User: The target is an NAD(FAD)-dependent dehydrogenase from Bacillota.

Target sequence: MNEEKSVTCIVCPRGCRIKVSIKGGEIIRISGNLCKRGADYARSEVTQPMRVLTTTVRLEDGHLLPVKTARPIPKELLFEAVRELSGVRVKGPIEIGQVVYSNVAGTGVDVVATRSWN

Starting minibinder: SPEYDYGMYLFLAYLNAFDSPEEKVIAIKGFKKEYPKEYKIMAKAYKKSKEFREALLEPFRLDLEYNNPDTSPKEIKKKVKLIDSIVMNS

Co-folded model of the target and the binder:
Amino acid sequence: MNEEKSVTCIVCPRGCRIKVSIKGGEIIRISGNLCKRGADYARSEVTQPMRVLTTTVRLEDGHLLPVKTARPIPKELLFEAVRELSGVRVKGPIEIGQVVYSNVAGTGVDVVATRSWN
Amino acid sequence: SPEYDYGMYLFLAYLNAFDSPEEKVIAIKGFKKEYPKEYKIMAKAYKKSKEFREALLEPFRLDLEYNNPDTSPKEIKKKVKLIDSIVMNS
């Protein structure tokens, strides 16, 4: 099975557009990178890209609380996680780092507050 | 307000789907094209409320911090201003 994926490298300001060619489920070529770090990044992104999700949840008083996942989660689950968190309502007061939602999108990862709220 | 919730979460979802500021511009324009009603509601609230703007830009800033660790604070501020400008002018 032949497949080609493109990723934008984020390890330096250049933002290289890297192409990853895949045959039979194996990476056979990486091109467009200017350095070895870019190639390593592209390899990781193709196999299982991970991201810290940053978003907001609604407080019961109507304000928005900035939150993040405690650890990176699979990139393909970010949309589901945002949708799931859109229904969350949080009662104050809140401390920085407090868990406000558990096991987002079935990942086993908790969502924590990035600032306090009284 | 509650009526802005869906547009807000679509905005955040589209921004989180892409890494670079350039790709995020494409995503925002795609959001506008595919969900014009929801985008219009979000953009109207964005332009009208400083609190709403700050609430949407804070996750974007944190995304750059956590997912782009080599980016300086000054460059992060510049990229945040770019996204703000795009929504304000759309």
């Amino acid at each position: 099975m032949n497949e080609e994926k493109s990723v934008t490298c984020i390890v330096c300001p250049r933002g290289c557009r890297i192409k990853v060619s895949i045959k039979g489920g194996e990476i056979i070529r990486i091109s467009g990178n200017l350095c070895k770090r870019g190639a390593d990044y592209a390899r990781s992104e193709v196999t299982q890209p991970m991201r810290v999700l940053t978003t907001t949840v609604r407080l019961e008083d109507g304000h928005l609380l900035p939150v993040k996942t405690a650890r990176p989660i699979p990139k393909e689950l970010l949309f589901e996680a945002v949708r799931e968190l859109s229904g969350v309502r949080v009662k104050g007061p809140i401390e920085i780092g407090q868990v406000v939602y558990s096991n987002v999108a079935g990942t086993g990862v908790d969502v924590v507050a990035t600032r306090s709220w009284n | 307000s509650p009526e802005y919730d869906y547009g807000m979460y679509l905005f955040l979802a589209y921004l989180n789907a892409f890494d670079s500021p350039e790709e995020k511009v494409i995503a925002i324009k795609g959001f506008k094209k595919e969900y014009p009603k929801e985008y219009k509601i979000m953009a109207k609230a964005y332009k009208k409320s400083k609190e709403f703007r700050e609430a949407l830009l804070e996750p974007f800033r944190l995304d750059l911090e956590y997912n782009n660790p080599d980016t300086s604070p000054k460059e992060i501020k510049k990229k945040v201003k770019l996204i703000d400008s795009i929504v304000m002018n759309s």

Reply: All structures and binding effects discussed here are predicted by computation rather than measured in a laboratory.

User: The first trial is Lys32Arg, in the binder's second helix. How does it fare?

Reply: The calculation has no real preference, so the starting design remains the incumbent. Neither lysine nor arginine makes lasting contact with the target, and the positive charge is kept, which probably explains the indifference.

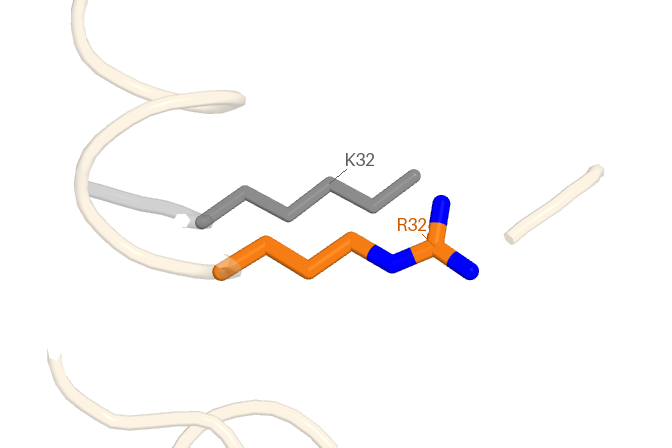
Lys32Arg, with the old side chain in gray and the new in orange; target residues, otherwise blue, are too distant to appear. Here and below, any dashes link polar atoms that lie close in one sampled model; the description keeps to bonds found in a majority of the models.

User: What about Asp63Leu, in the fourth helix?

Reply: It is disfavored and is not kept. Asp63 only grazes the target's Val52 and Thr54, yet the leucine variant cannot be placed reliably on the target. Such light contacts do not explain the setback.

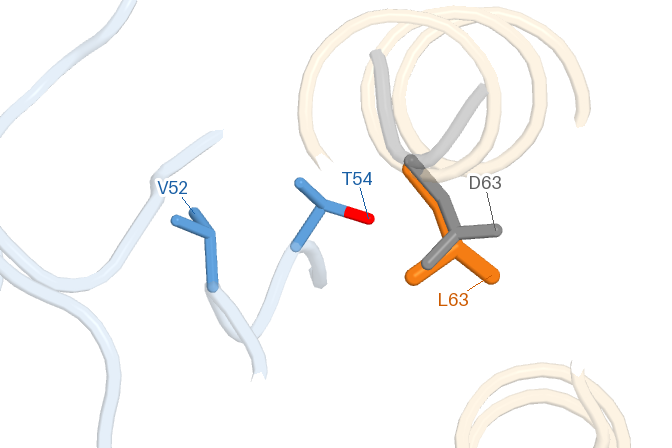
Asp63Leu beside target residues Val52 and Thr54.

User: How does Ala13His do, in the first helix?

Reply: The calculation strongly disfavors it. Ala13 rests against the target's Phe79, and with histidine no dependable binding arrangement emerges. A likely reading is that the space fits a methyl group but cannot take a larger, polar ring.

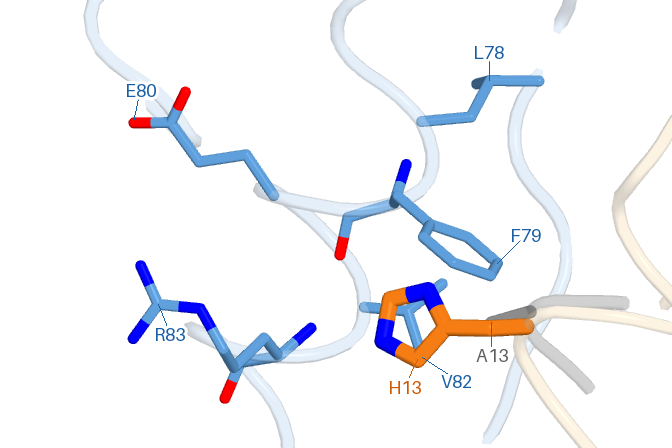
Ala13His with target residues Leu78, Phe79 and Val82.

User: And Tyr66Gly, in the fourth helix?

Reply: This is also heavily disfavored. Tyr66 lies against the target's Val52 and Lys68, while the glycine variant's position on the target is uncertain. Glycine removes the whole aromatic side chain and tends to loosen helices, and either effect could contribute.

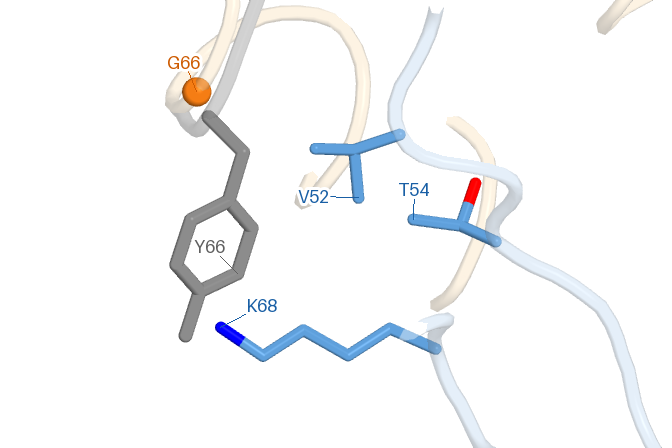
Tyr66Gly with target residues Val52, Thr54 and Lys68.

User: What happens when Pro59Ser and Asn67Phe are made together in that helix?

Reply: The pair is disfavored by a wide margin, leaving the starting design as incumbent. Pro59 nestles against the target's strand at Thr54, Thr55 and Thr56, and its backbone hydrogen-bonds to Thr54. Asn67 touches the target's Arg51 and Val52 and hydrogen-bonds to the Val52 backbone. The variant has no trustworthy placement. Serine offers less packing surface, and a phenylalanine side chain cannot make that hydrogen bond, but the trial does not separate their effects.

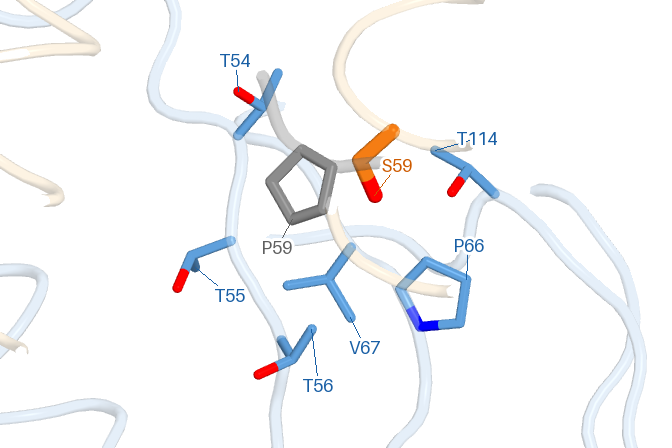
Pro59Ser with target residues Thr54, Thr55 and Thr56.

User: What does Asp19Lys do, in the loop after the first helix?

Reply: It is strongly favored by the calculation and becomes the incumbent. Asp19 forms salt bridges with the target's Arg51 and Lys75, whereas Lys19 lies against Arg51 despite their like charges, so local electrostatics do not explain the gain.

Other contacts shift too. Binder Leu10 meets target Phe79, and binder Asn16 reaches target Leu78 while moving its hydrogen bond from the backbone of Thr54 to that of Val52. Binder Phe52 leaves target Leu64. The benefit may come from this broader resettling.

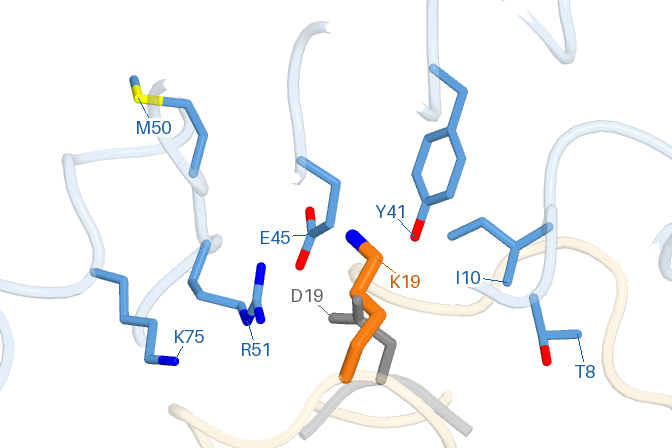
Asp19Lys among target residues including Ile10, Tyr41, Arg51 and Lys75.

User: With Lys19 in place, how does Asn16Gln in the first helix compare?

Reply: It comes out about level, so Asn16 stays. Asparagine hydrogen-bonds to the target's Val52 backbone and touches Leu53 and Leu78. Glutamine instead bonds to target Thr54, including its backbone, while keeping the main-chain bond to Arg51. Binder Ala13 also loses touch with target Val82. The longer amide seems to trade one set of interactions for a comparable one.

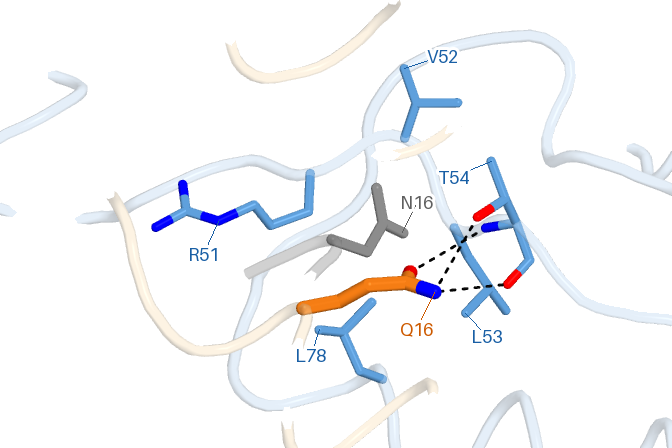
Asn16Gln with target residues Arg51, Val52, Leu53, Thr54 and Leu78.

User: And its neighbor, Ala17Gln?

Reply: The calculation neither favors nor disfavors it, and alanine is retained. Both residues touch the target's Lys75 and bond to its Arg51 through their backbone. Glutamine also reaches target Phe79, while binder Asn67 slips away from Arg51. There appears to be room for a longer side chain, with no net benefit.

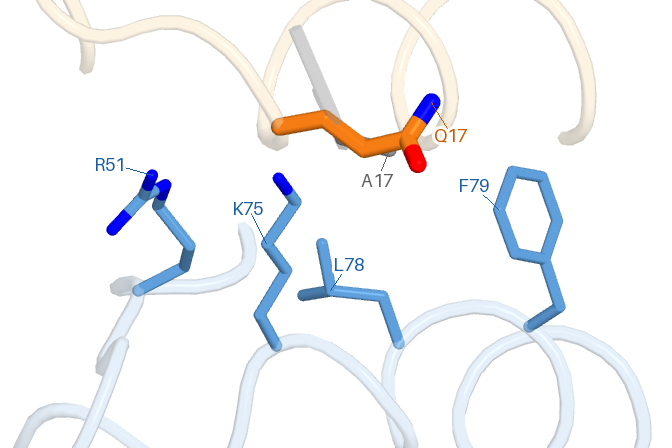
Ala17Gln with target residues Arg51, Lys75, Leu78 and Phe79.

User: What comes of Ser1Val at the amino terminus, together with Glu51Arg in the fourth helix?

Reply: Together they are strongly disfavored, and neither is kept. Binder Ser1 only brushes target Arg58, while binder Glu51 hydrogen-bonds to the backbone of target Leu64. The variant yields no reliable complex. Reversing a charge near Arg58 and disturbing that bond is a plausible cause, though the valine cannot be ruled out.

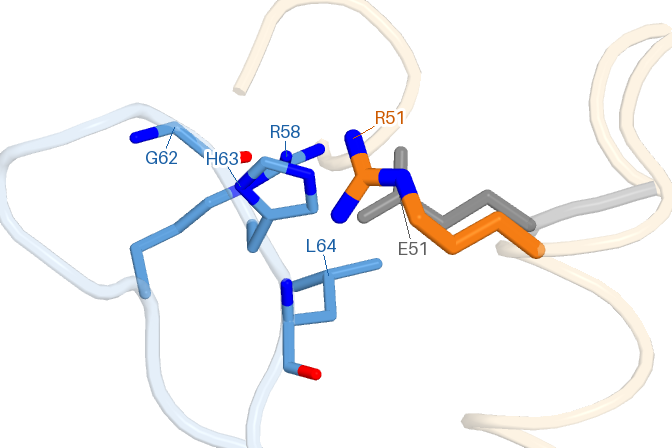
Glu51Arg with target residues Arg58, Gly62, His63 and Leu64.

User: Back in the loop, how does Lys19Val fare?

Reply: Valine is disfavored, so lysine stays. It keeps contact with the target's Arg51, adds Ile10 and removes the pairing of like charges. Meanwhile, binder Asn16 gives up target Val52 and Leu78 for hydrogen bonds to Thr54. The local contacts look harmless, so the cost may lie in how the neighboring helix sits.

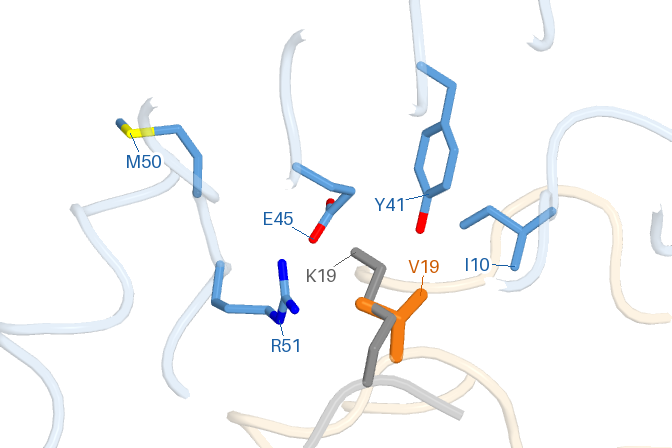
Lys19Val with target residues Ile10, Tyr41 and Arg51.

User: What about Asn68Phe, in the loop after the fourth helix?

Reply: The calculation disfavors it sharply. Asn68 has no persistent partner on the target, and phenylalanine finds one in Ile10. However, binder Asn16 loses its hold on target Val52 and Leu78, and binder Ala17 loses its backbone bond to target Arg51. The new hydrophobic contact may come at the expense of the first helix's fit.

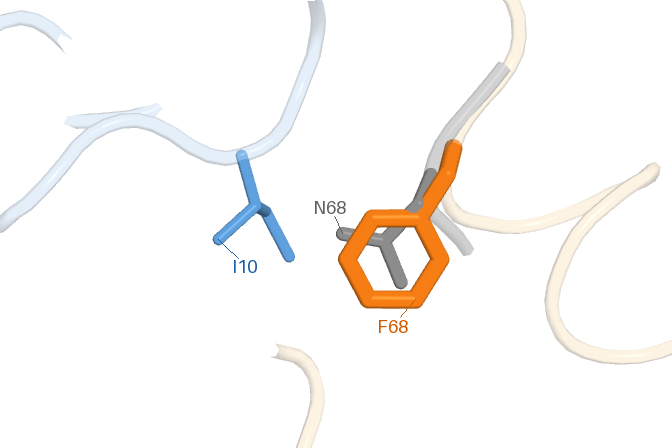
Asn68Phe beside target residue Ile10.

User: How does Lys19Arg compare with the incumbent?

Reply: It is strongly disfavored, although the charge is unchanged. Arginine remains near the target's Arg51 and gains a hydrogen bond to Tyr41 and a salt bridge with Glu45. As with valine, binder Asn16 leaves target Val52 and Leu78 for the Thr54 backbone. That shift may contribute, but Asn16Gln makes a similar exchange at no cost, so the size of the loss is unexplained.

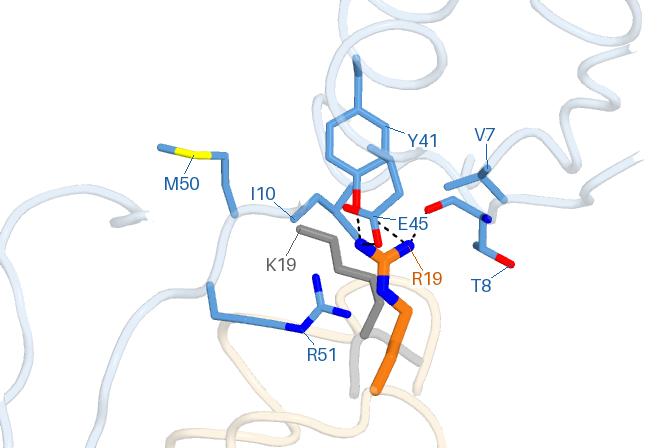
Lys19Arg with target residues Tyr41, Glu45 and Arg51.

User: And Leu10Val, in the first helix?

Reply: That edit is disfavored by a large margin. Leu10 presses against the target's Phe79, which the shorter valine hardly reaches. Binder Leu12 gains contact with target Thr55, and binder Asn16 again moves from Val52 and Leu78 to Thr54. Reduced cover of the aromatic ring probably matters, and valine's branching near the backbone also suits a helix less well.

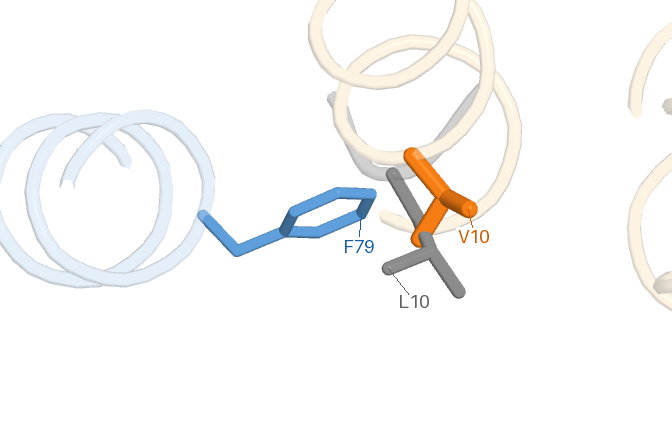
Leu10Val beside target residue Phe79.

User: What does Asn16Leu do?

Reply: The calculation strongly disfavors it, and the Asp19Lys design remains the incumbent. Leucine still touches the target's Leu53, but loses Leu78 and the hydrogen bonds to Arg51 and Val52. Binder Tyr9, Leu10 and Ala13 also part from target Thr56, Phe79 and Val82, respectively. New contacts from binder Lys19 to target Tyr41 and binder Pro69 to target Ile10 evidently do not compensate. Since glutamine is tolerated, this position seems to need a side chain that can hydrogen-bond to the target's backbone.

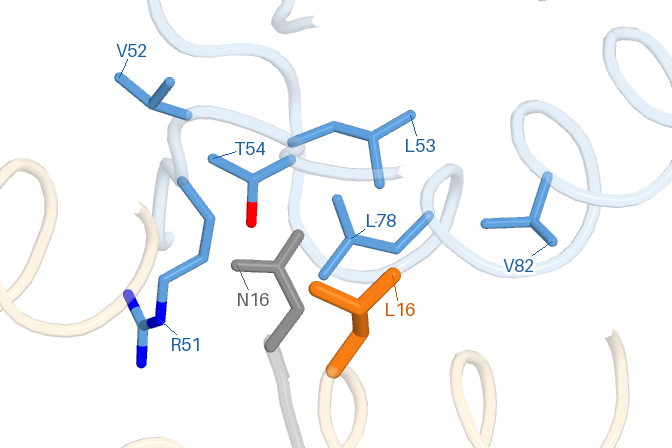
Asn16Leu with target residues Arg51, Val52, Leu53 and Leu78.

User: How about Tyr9Arg in the first helix, together with Ile83Val in the fifth?

Reply: The pair is favored, and both edits enter the incumbent. Tyr9 lies against the target's Thr56, Val82 and Ser86. Arginine keeps the Val82 contact and hydrogen-bonds to the Thr56 backbone, as suits a side chain with a nonpolar stem and a hydrogen-donating tip. Elsewhere, binder Asp70 meets target Val11, binder Ala13 leaves Val82, and binder Glu58 loses a salt bridge with target Arg115. Binder position 83 has no lasting target contact with either residue, so Arg9 is the likelier contributor, but no variant isolates it.

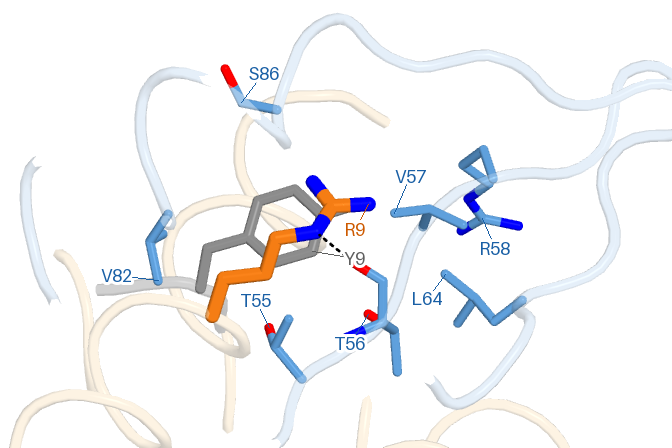
Tyr9Arg with target residues Thr56, Val82 and Ser86.

User: On that background, what does Lys19Asp do?

Reply: It is favored by the calculation and is carried forward. Lys19 here touches the target's Ile10, Tyr41 and Arg51, and aspartate replaces the like-charge pairing with a salt bridge to Arg51. Binder Lys24 now sits near that arginine, while binder Asn16 and Asp70 lose contact with target Leu53 and Val11, respectively. The salt bridge may help, but it cannot be the whole reason, because lysine is much preferred in the starting design. The choice apparently depends on the rest of the binder.

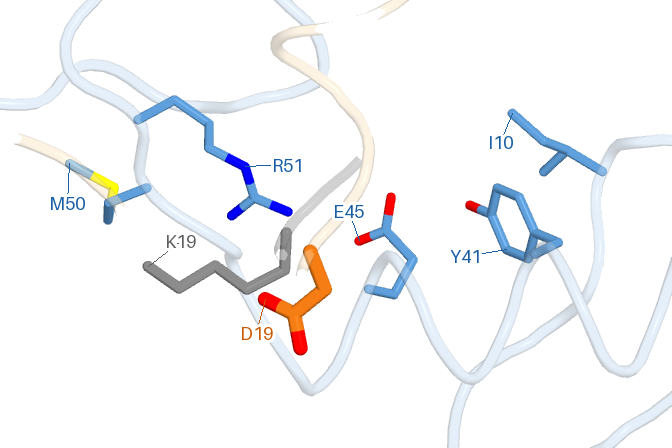
Lys19Asp with target residues Ile10, Tyr41 and Arg51.

User: Which design ranks highest overall?

Reply: The present incumbent, which the calculation strongly favors over the start. With position 19 back to aspartate, it differs only by Tyr9Arg and Ile83Val, and its interface is predicted with confidence.

Its sequence is: SPEYDYGMRLFLAYLNAFDSPEEKVIAIKGFKKEYPKEYKIMAKAYKKSKEFREALLEPFRLDLEYNNPDTSPKEIKKKVKLVDSIVMNS

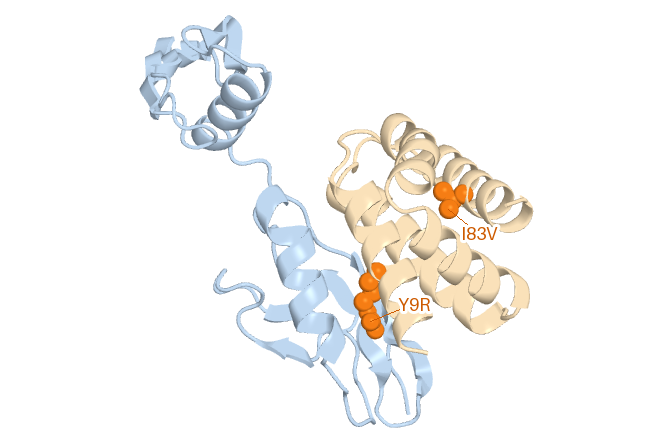
The whole complex, with the target in pale blue, the binder in pale orange and the side chains changed by Tyr9Arg and Ile83Val as orange spheres.

User: What does this target want from a binder?

Reply: The predictions favor an interface carried by the binder's first and fourth helices. On the first, they favor leucine at 10 and a small residue at 13 against target Phe79, and an amide at 16 that bonds to the target's backbone. Arginine at 9, favored alongside Val83, reaches the backbone of target Thr56. Binder Asp5 pairs with target Arg58, and binder Met8 covers target Thr56 and Leu64, though neither is varied.

On the fourth helix, the preferred design keeps Pro59 against target Thr54 and Thr55, aromatic Tyr66 against target Val52 and Lys68, and Asn67 bonded to the Val52 backbone. The evidence for Pro59 and Asn67 is joint, as is that for keeping binder Ser1 and Glu51. At binder position 19, aspartate or lysine is favored depending on the background, while valine and arginine both trail lysine.

The predictions argue against histidine at 13, shortening Leu10, stripping away Tyr66, or putting hydrophobic residues in place of the binder's Asn16, Asp63 or Asn68. An added contact is best judged by what happens across the whole interface.